# Changing a minibinder against an aminoglycoside phosphotransferase domain

The target is an aminoglycoside phosphotransferase domain-containing protein from Bacillota.

Target sequence: MTEVEGAFACDPSFNSDMPRLVRLLAEGLRMIHSIDIKECPFDCRLEIKLKEAEYRVKNGLVDEDNFDHIRQGMKDVEVLEELYKLKPADEDLVFTHGDYCLPNIFINNGKLSGFIDWGRGGVADRYQDLALAARSFEHNFDAKWVPLLFKEYGIENIDYSKVEYYKLLDELF

Starting binder sequence: MDAAKAIVKTLDLDELREEISGYFDEEETDEILERYERLREIARERSRERGEDSDKHMFVFINDDTLFLVFEEGDKVYVYVVR

Computed backbone of the complex, before any changes:
């Protein structure tokens, strides 16, 4: 039996070569987002996600104490109202991880090795993953790496309204 | 990277090994299955710690240019191959 070695992408040891880590994570996003969504059984479009958010709000399942600092003091119903108000007109659909955060990404021998915690995986706007990846870099390392992440992914003109929208959506999950 | 094909099956480890062995040699298949079992256990433990009762998990295995996505939902397993 071969022992499994490696670390999740949030491991501080990756500070020694952040450009390499960013490139690996962008590669992972491109690989996942290139999966053919024809006949995919996992529907995670905003209509579905917002209904799930409504359920969580109605049933007291939202942890308002975990809201991002800039939203401290807001109520989950206010967040939900904002999500309907700001709902994007279009979704750029790909297969998404749904929770593309550094702790969910396993790296072994300097290569992507696995992804876990796909409970929210499925067809959704690519910004579902891009927004959470960006937030995860800020939380685990430094936001200065986010422009490089988007560049390595292949986006030159970042849609910041979508980045903020999907971060807001995640507050209710 | 080519479009993934969806393969929908109910798999146990022997069935998963059979599917993977079509793409990898014996040593590679053993390494992939060992990693699958390890990451699966980590993912399930994290879900329990968060109080989430989701039985929907996915694992990705990368060997050279081939990516396997294994989706678990209840007792169903979906396998996608990306080349």
């Amino acid at each position: 039996m071969t022992e499994v070695e490696g670390a999740f992408a949030c491991d501080p040891s990756f500070n020694s070569d952040m450009p390499r880590l960013v490139r690996l994570l962008a590669e992972g996003l491109r690989m996942i987002h290139s999966i053919d969504i024809k006949e995919c059984p996992f529907d995670c479009r905003l209509e579905i996600k917002l209904k799930e958010a409504e359920y969580r709000v109605k049933n007291g399942l939202v942890d308002e104490d975990n809201f991002d600092h800039i939203r401290q003091g807001m109520k989950d119903v206010e967040v939900l109202e904002e999500l309907y108000k700001l709902k994007p007109a279009d979704e750029d659909l790909v297969f998404t991880h749904g929770d593309y955060c550094l702790p969910n990404i396993f790296i072994n021998n300097g290569k992507l090795s696995g992804f876990i915690d796909w409970g929210r995986g499925g067809v959704a706007d690519r910004y579902q993953d891009l927004a959470l990846a960006a937030r995860s870099f800020e939380h685990n390392f430094d936001a200065k790496w986010v422009p490089l992440l988007f560049k390595e992914y292949g986006i030159e003109n970042i849609d910041y309204s979508k980045v903020e929208y999907y971060k807001l959506l995640d507050e209710l999950f | 990277m080519d479009a993934a094909k969806a393969i929908v099956k109910t798999l146990d480890l022997d069935e998963l090994r059979e599917e993977i062995s079509g793409y990898f040699d014996e040593e590679e298949t053993d390494e992939i299955l060992e990693r699958y079992e390890r990451l699966r256990e980590i993912a399930r433990e994290r879900s329990r710690e968060r109080g989430e009762d989701s039985d929907k998990h996915m694992f990705v295995f990368i060997n050279d240019d081939t990516l396997f996505l294994v989706f678990e939902e209840g007792d169903k397993v979906y396998v996608y191959v990306v080349r």

All structures and changes in binding described here are computed predictions, not measurements.

## Trial 1: E31K+K56D

With E31K+K56D, the binder is about as likely to bind, by the model, as the starting design. That design remains the template, the best so far and the one on which each trial is built.

Both changes reverse a charge. The binder's E31, in helix 2, rests against target T2. Its K56, in strand 2, lies against target F42 and G119 and hydrogen-bonds to the backbone of G121. Neither new residue keeps a consistent contact, and the binder also loses touch between its A4 and target I35, and between its Y78 and target P41. These losses make little difference, which suggests that the contacts are peripheral.

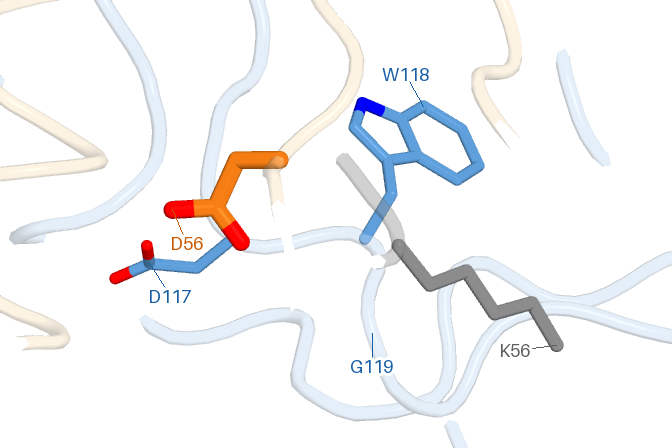
K56D near target D117, W118 and G119, with the old binder laid onto the new pose, the old side chain in gray, the new one in orange and target residues in blue. Only one of the repeated predictions is pictured each time, with dashes for its possible hydrogen bonds; the description keeps to bonds found in a majority of the models.

## Trial 2: R35Q+R46N

Making R35Q+R46N leaves the predicted likelihood of binding about where it was, and the template stays.

Both arginines belong to the binder's helix 2. R35 leans on target V4 and S113 and hydrogen-bonds to S113, and glutamine keeps only the hydrogen bond. R46 lies along target F8 and I116 and bonds to the backbone of P103, whereas the shorter asparagine bonds to target D117. Binder K56 also loses target F42 and G121. The amides give up arginine's long nonpolar stem but still find polar partners, which may be enough here.

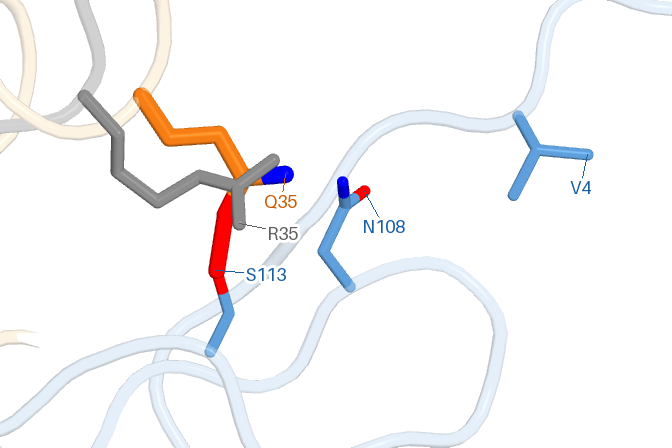
R35Q with target V4, N108 and S113.

## Trial 3: E31Y+R46N

The E31Y+R46N variant is less likely to bind, by the model, and is set aside.

The model cannot place this binder reliably, so nothing definite replaces the contacts of E31 with target T2, or of R46 with target F8, P103 and I116. R46N is tolerated alongside R35Q in trial 2, which casts some suspicion on the bulky tyrosine. Neither change is tested alone, however, and the combination could be responsible.

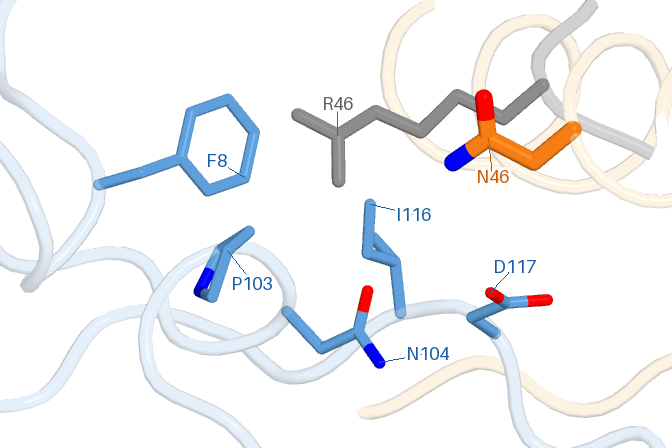
R46N with target F8, P103, N104, I116 and D117.

## Trial 4: A3Q+M58F

The model finds binding neither more nor less likely with A3Q+M58F, so neither change is kept.

The binder's A3, in a loop, only grazes target S34 and D36, and glutamine grazes S34 alone. In strand 2, M58 nestles against the target's aromatic F95 and W118. Phenylalanine keeps W118 but loses F95, and binder K56 loses its bond to target G121. A ring might seem a natural partner for this patch, but it may adapt less easily than flexible methionine.

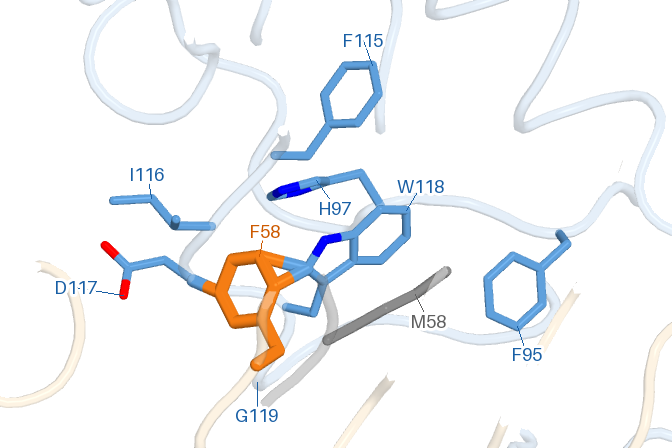
M58F with target F95, H97, F115, I116, D117, W118 and G119.

## Trial 5: K56L+Y80M

K56L+Y80M is about as likely to bind as the template, by the model, and is not carried forward.

In the template, K56 meets target F42, G119 and G121, while Y80 in strand 4 covers target I35. Leucine and methionine could in principle serve such nonpolar contacts, but the variant's placement is too uncertain to tell whether they do. The result agrees with trial 1 in suggesting that position 56 need not be lysine.

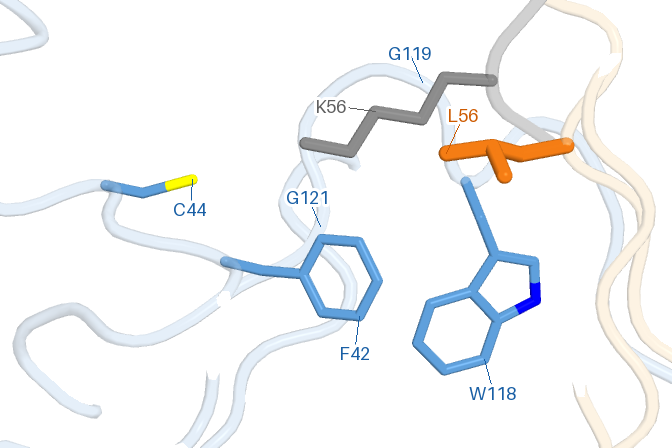
K56L with target F42, C44, W118, G119 and G121.

## Trial 6: F59M+E73W

Introducing F59M+E73W makes no clear difference to predicted binding, and the template holds.

The binder's F59, in strand 2, only brushes target F115 and W118. Methionine settles against both and forms a backbone-to-backbone hydrogen bond with F115. In strand 3, E73 skims target F42, and tryptophan skims G119 instead. Binder R38 gains target V4, but binder A4, R35 and K56 lose, respectively, target I35, the bond to S113, and F42. Gains and losses plausibly cancel, a reminder to look beyond the changed residue.

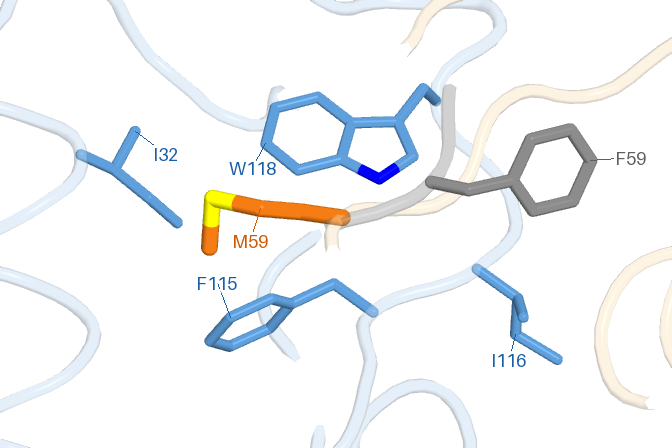
F59M with target I32, F115, I116 and W118.

## Trial 7: E34K+F71W

By the model, E34K+F71W leaves the chance of binding essentially level, so the template is retained.

The binder's E34, in helix 2, has only glancing contact with target T2 and V4. F71, in strand 3, sits against target F42 and F95, where tryptophan would offer a larger ring. No dependable arrangement emerges for the variant, so contacts cannot explain the outcome.

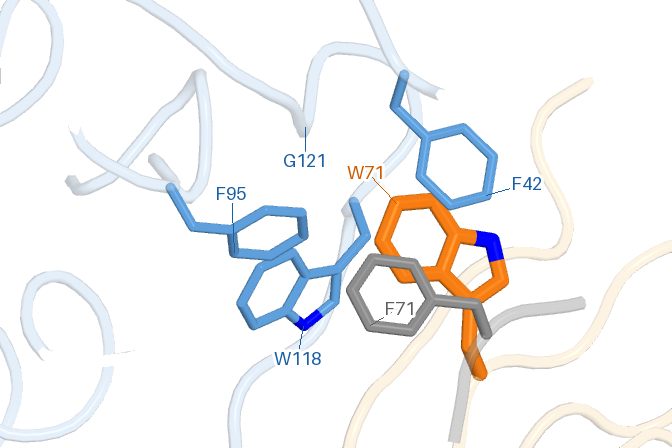
F71W with target F42, F95, W118 and G121.

## Trial 8: M1L+F71W

Paired as M1L+F71W, the changes again give a binder about as likely to bind, by the model, and are dropped.

The binder's first residue, M1, touches target M31 and S34, and leucine keeps only M31. W71 holds on to target F42 but loses F95. Binder R46 gains a hydrogen bond to target N104, while binder A4 and K56 lose packing contacts. Taken with trial 7, this suggests that position 71 tolerates a bigger ring without profiting from it.

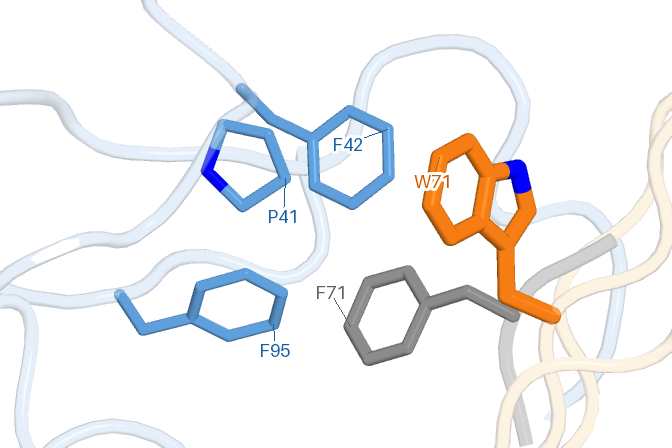
F71W with target P41, F42 and F95.

## Trial 9: F59Y+I62V

Binding is predicted to be no more or less likely after F59Y+I62V, and the template is unchanged.

Both positions are in the binder's strand 2. Tyrosine, like F59, makes only slight contact with target F115 and W118, and its hydroxyl finds no partner on the target. I62 reaches target M31 and L112, whereas valine, a carbon shorter, reaches only M31. Binder R46 gains a bond to target N104, and K56 loses its target contacts. The smaller hydrophobic side chain appears adequate in this setting.

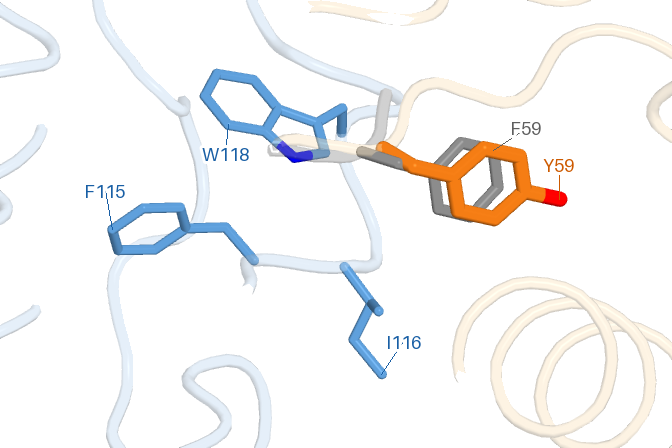
F59Y with target F115, I116 and W118.

## Trial 10: R35E+M58K

With R35E+M58K, the binder is far more likely to bind, by the model. This variant becomes the template.

Glutamate at binder position 35 keeps the hydrogen bond to target S113 but gives up arginine's packing against V4 and S113. At position 58, lysine leaves target F95 and lies against W118 and G119. It also hydrogen-bonds to the backbone of G119, and its own backbone pairs with that of target D117.

The binder as a whole moves on the target. In helix 2, I42 takes over target F106 and I116 from L39, which now meets S113, and binder A4 loses target I35.

Lysine has a nonpolar stem that can lie along a tryptophan ring and a charged tip that can remain in water. That may help strand 2 sit where its backbone can pair with the target's, something not seen with phenylalanine in trial 4. The benefit may come from this new seating, but it cannot be assigned to either change alone.

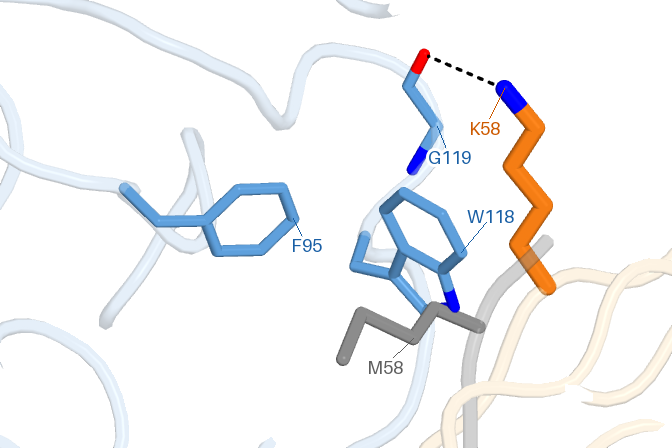
M58K with target F95, W118 and G119.

## Trial 11: L69M+V70W

The model rates L69M+V70W far less likely to bind than the new template, and both changes are discarded.

These neighbours lie in the binder's strand 3. L69 fits against target I35, F95 and W118, and the backbone of V70 hydrogen-bonds to W118. The variant has no trustworthy placement. Methionine may fill the hydrophobic site less snugly, or the much larger tryptophan may disturb the strand, but the trial cannot separate these possibilities.

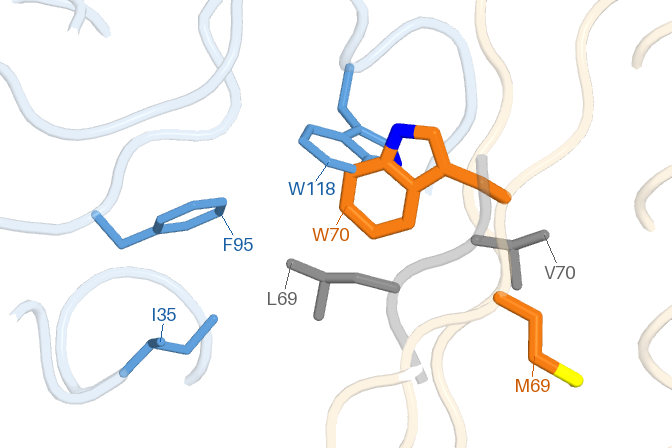
L69M+V70W near target I35, F95 and W118, with the variant laid onto the earlier design's pose.

## Trial 12: A4L+D65W

A4L+D65W makes binding far less likely, by the model, so the template stands.

Both positions are in binder loops. A4 has no lasting contact with the target, and D65 sits near target E27, another negative charge. Removing that repulsion might look helpful, yet the model no longer settles on a binding arrangement. The old contacts do not explain the loss. Larger hydrophobic side chains may upset the binder's own loops.

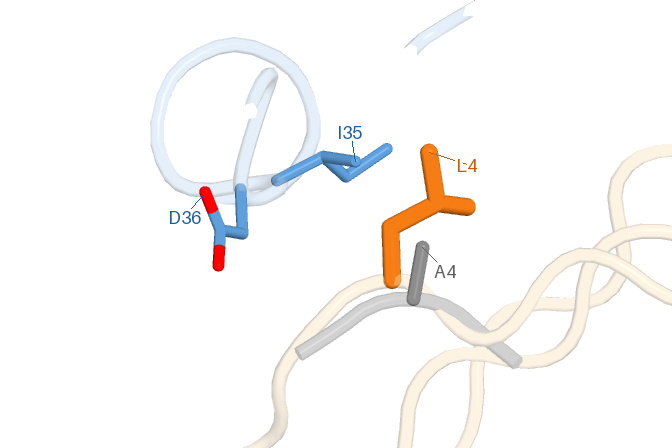
A4L with target I35 and D36.

## Trial 13: M1G+L39M

The M1G+L39M binder is also far less likely to bind, by the model, and is not kept.

Binder M1 only brushes target I35, while L39 in helix 2 presses against target S113 and G114. Glycine has no side chain, so leucine here lies close to the target's backbone, where shape probably matters. Methionine could spoil that fit, or removing the side chain at position 1 could unsettle the binder. The variant's position is too uncertain to decide.

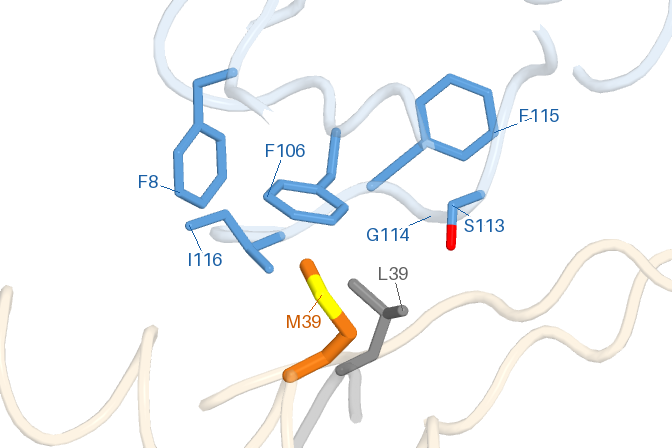
L39M with target F8, F106, S113, G114, F115 and I116.

## Trial 14: H57V+V60A

After H57V+V60A, the binder is more likely to bind, by the model, and it becomes the template.

Both changes are in strand 2. Neither histidine nor valine at position 57 makes persistent contact with the target, though valine generally favors a strand. At position 60, alanine keeps valine's packing and backbone pairing with target F115 but no longer touches W118.

Elsewhere, binder K58 gains a backbone-to-backbone bond with target W118, A43 meets target I116, and L67 meets target I32, while I62 loses its packing against target S113. A smaller residue at 60 may let the strand approach more closely, and valine at 57 may steady it. Either or both could account for the gain.

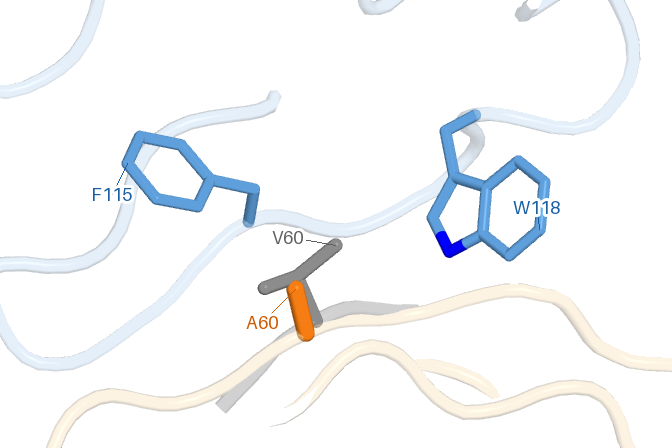
V60A with target F115 and W118.

## Trial 15: F59Y+L69F

F59Y+L69F is less likely to bind, by the model, and the template is kept.

Tyrosine at binder position 59 preserves phenylalanine's contact with target I116 and its backbone's bond to W118. At 69, phenylalanine adds target I35 to leucine's contacts with F95 and W118. However, binder L67 loses target I35, A43 loses I116, and K58 loses its backbone pairing with W118.

The last two losses undo contacts gained in trial 14, as though the larger ring props the surfaces apart. F59Y is tolerated in trial 9, which points toward L69F, but that trial uses a different template and partner change, so the attribution is tentative.

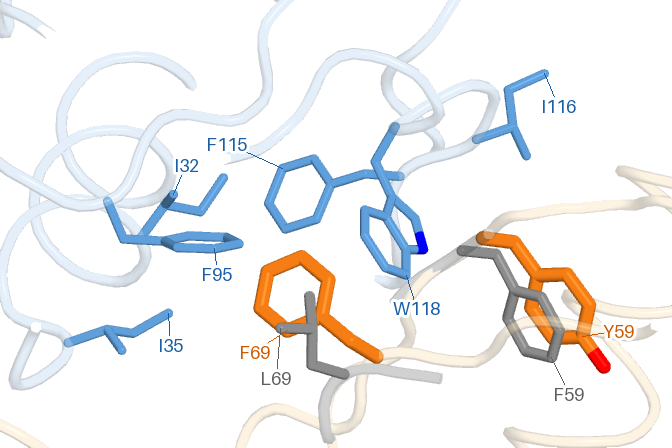
L69F+F59Y with target I32, I35, F95, F115, I116 and W118.

## The final design

The best design overall comes from trial 14 and carries R35E+H57V+M58K+V60A. By the model, it is far more likely to bind than the starting design, and its interface is predicted with confidence.

Final binder sequence: MDAAKAIVKTLDLDELREEISGYFDEEETDEILEEYERLREIARERSRERGEDSDKVKFAFINDDTLFLVFEEGDKVYVYVVR

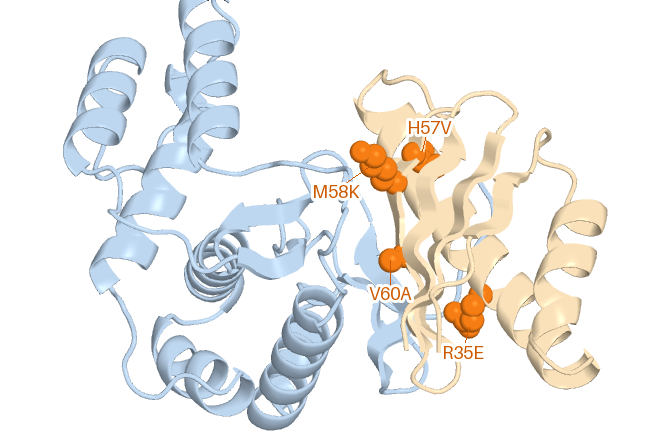
The whole final complex, with the target in pale blue, the binder in pale orange and the side chains that differ from the start as orange spheres.

## What this target wants from a binder

The predictions favor a binder strand that pairs with the target's backbone at S113, F115, D117 and W118, through binder I62, A60 and K58. The preferred design has a long side chain with a polar tip at 58 and a small one at 60. These arrive together with glutamate at 35 and strand-favoring valine at 57, so their individual contributions remain unresolved.

Around this strand, the predictions favor closely fitting hydrophobic side chains. Binder I62 and L67 cover target M31 and F115, L67 and V82 meet I35, and L69 and F71 lie against W118, with L69 also reaching F95. Binder L39 rests on target G114, I42 spans F8, F106 and I116, and A43 and F59 add to the cover on I116. Positive side chains suit target D117, which forms salt bridges with binder R46 and R50, although R46N is tolerated in one early pairing.

The predictions discourage added bulk at binder positions 69 and 70, large hydrophobic residues at loop positions 4 and 65, and the combinations M1G+L39M and E31Y+R46N. All of these cautions rest on paired changes. Overall, the model appears to favor side chains that let the two backbones meet over larger ones that simply add surface.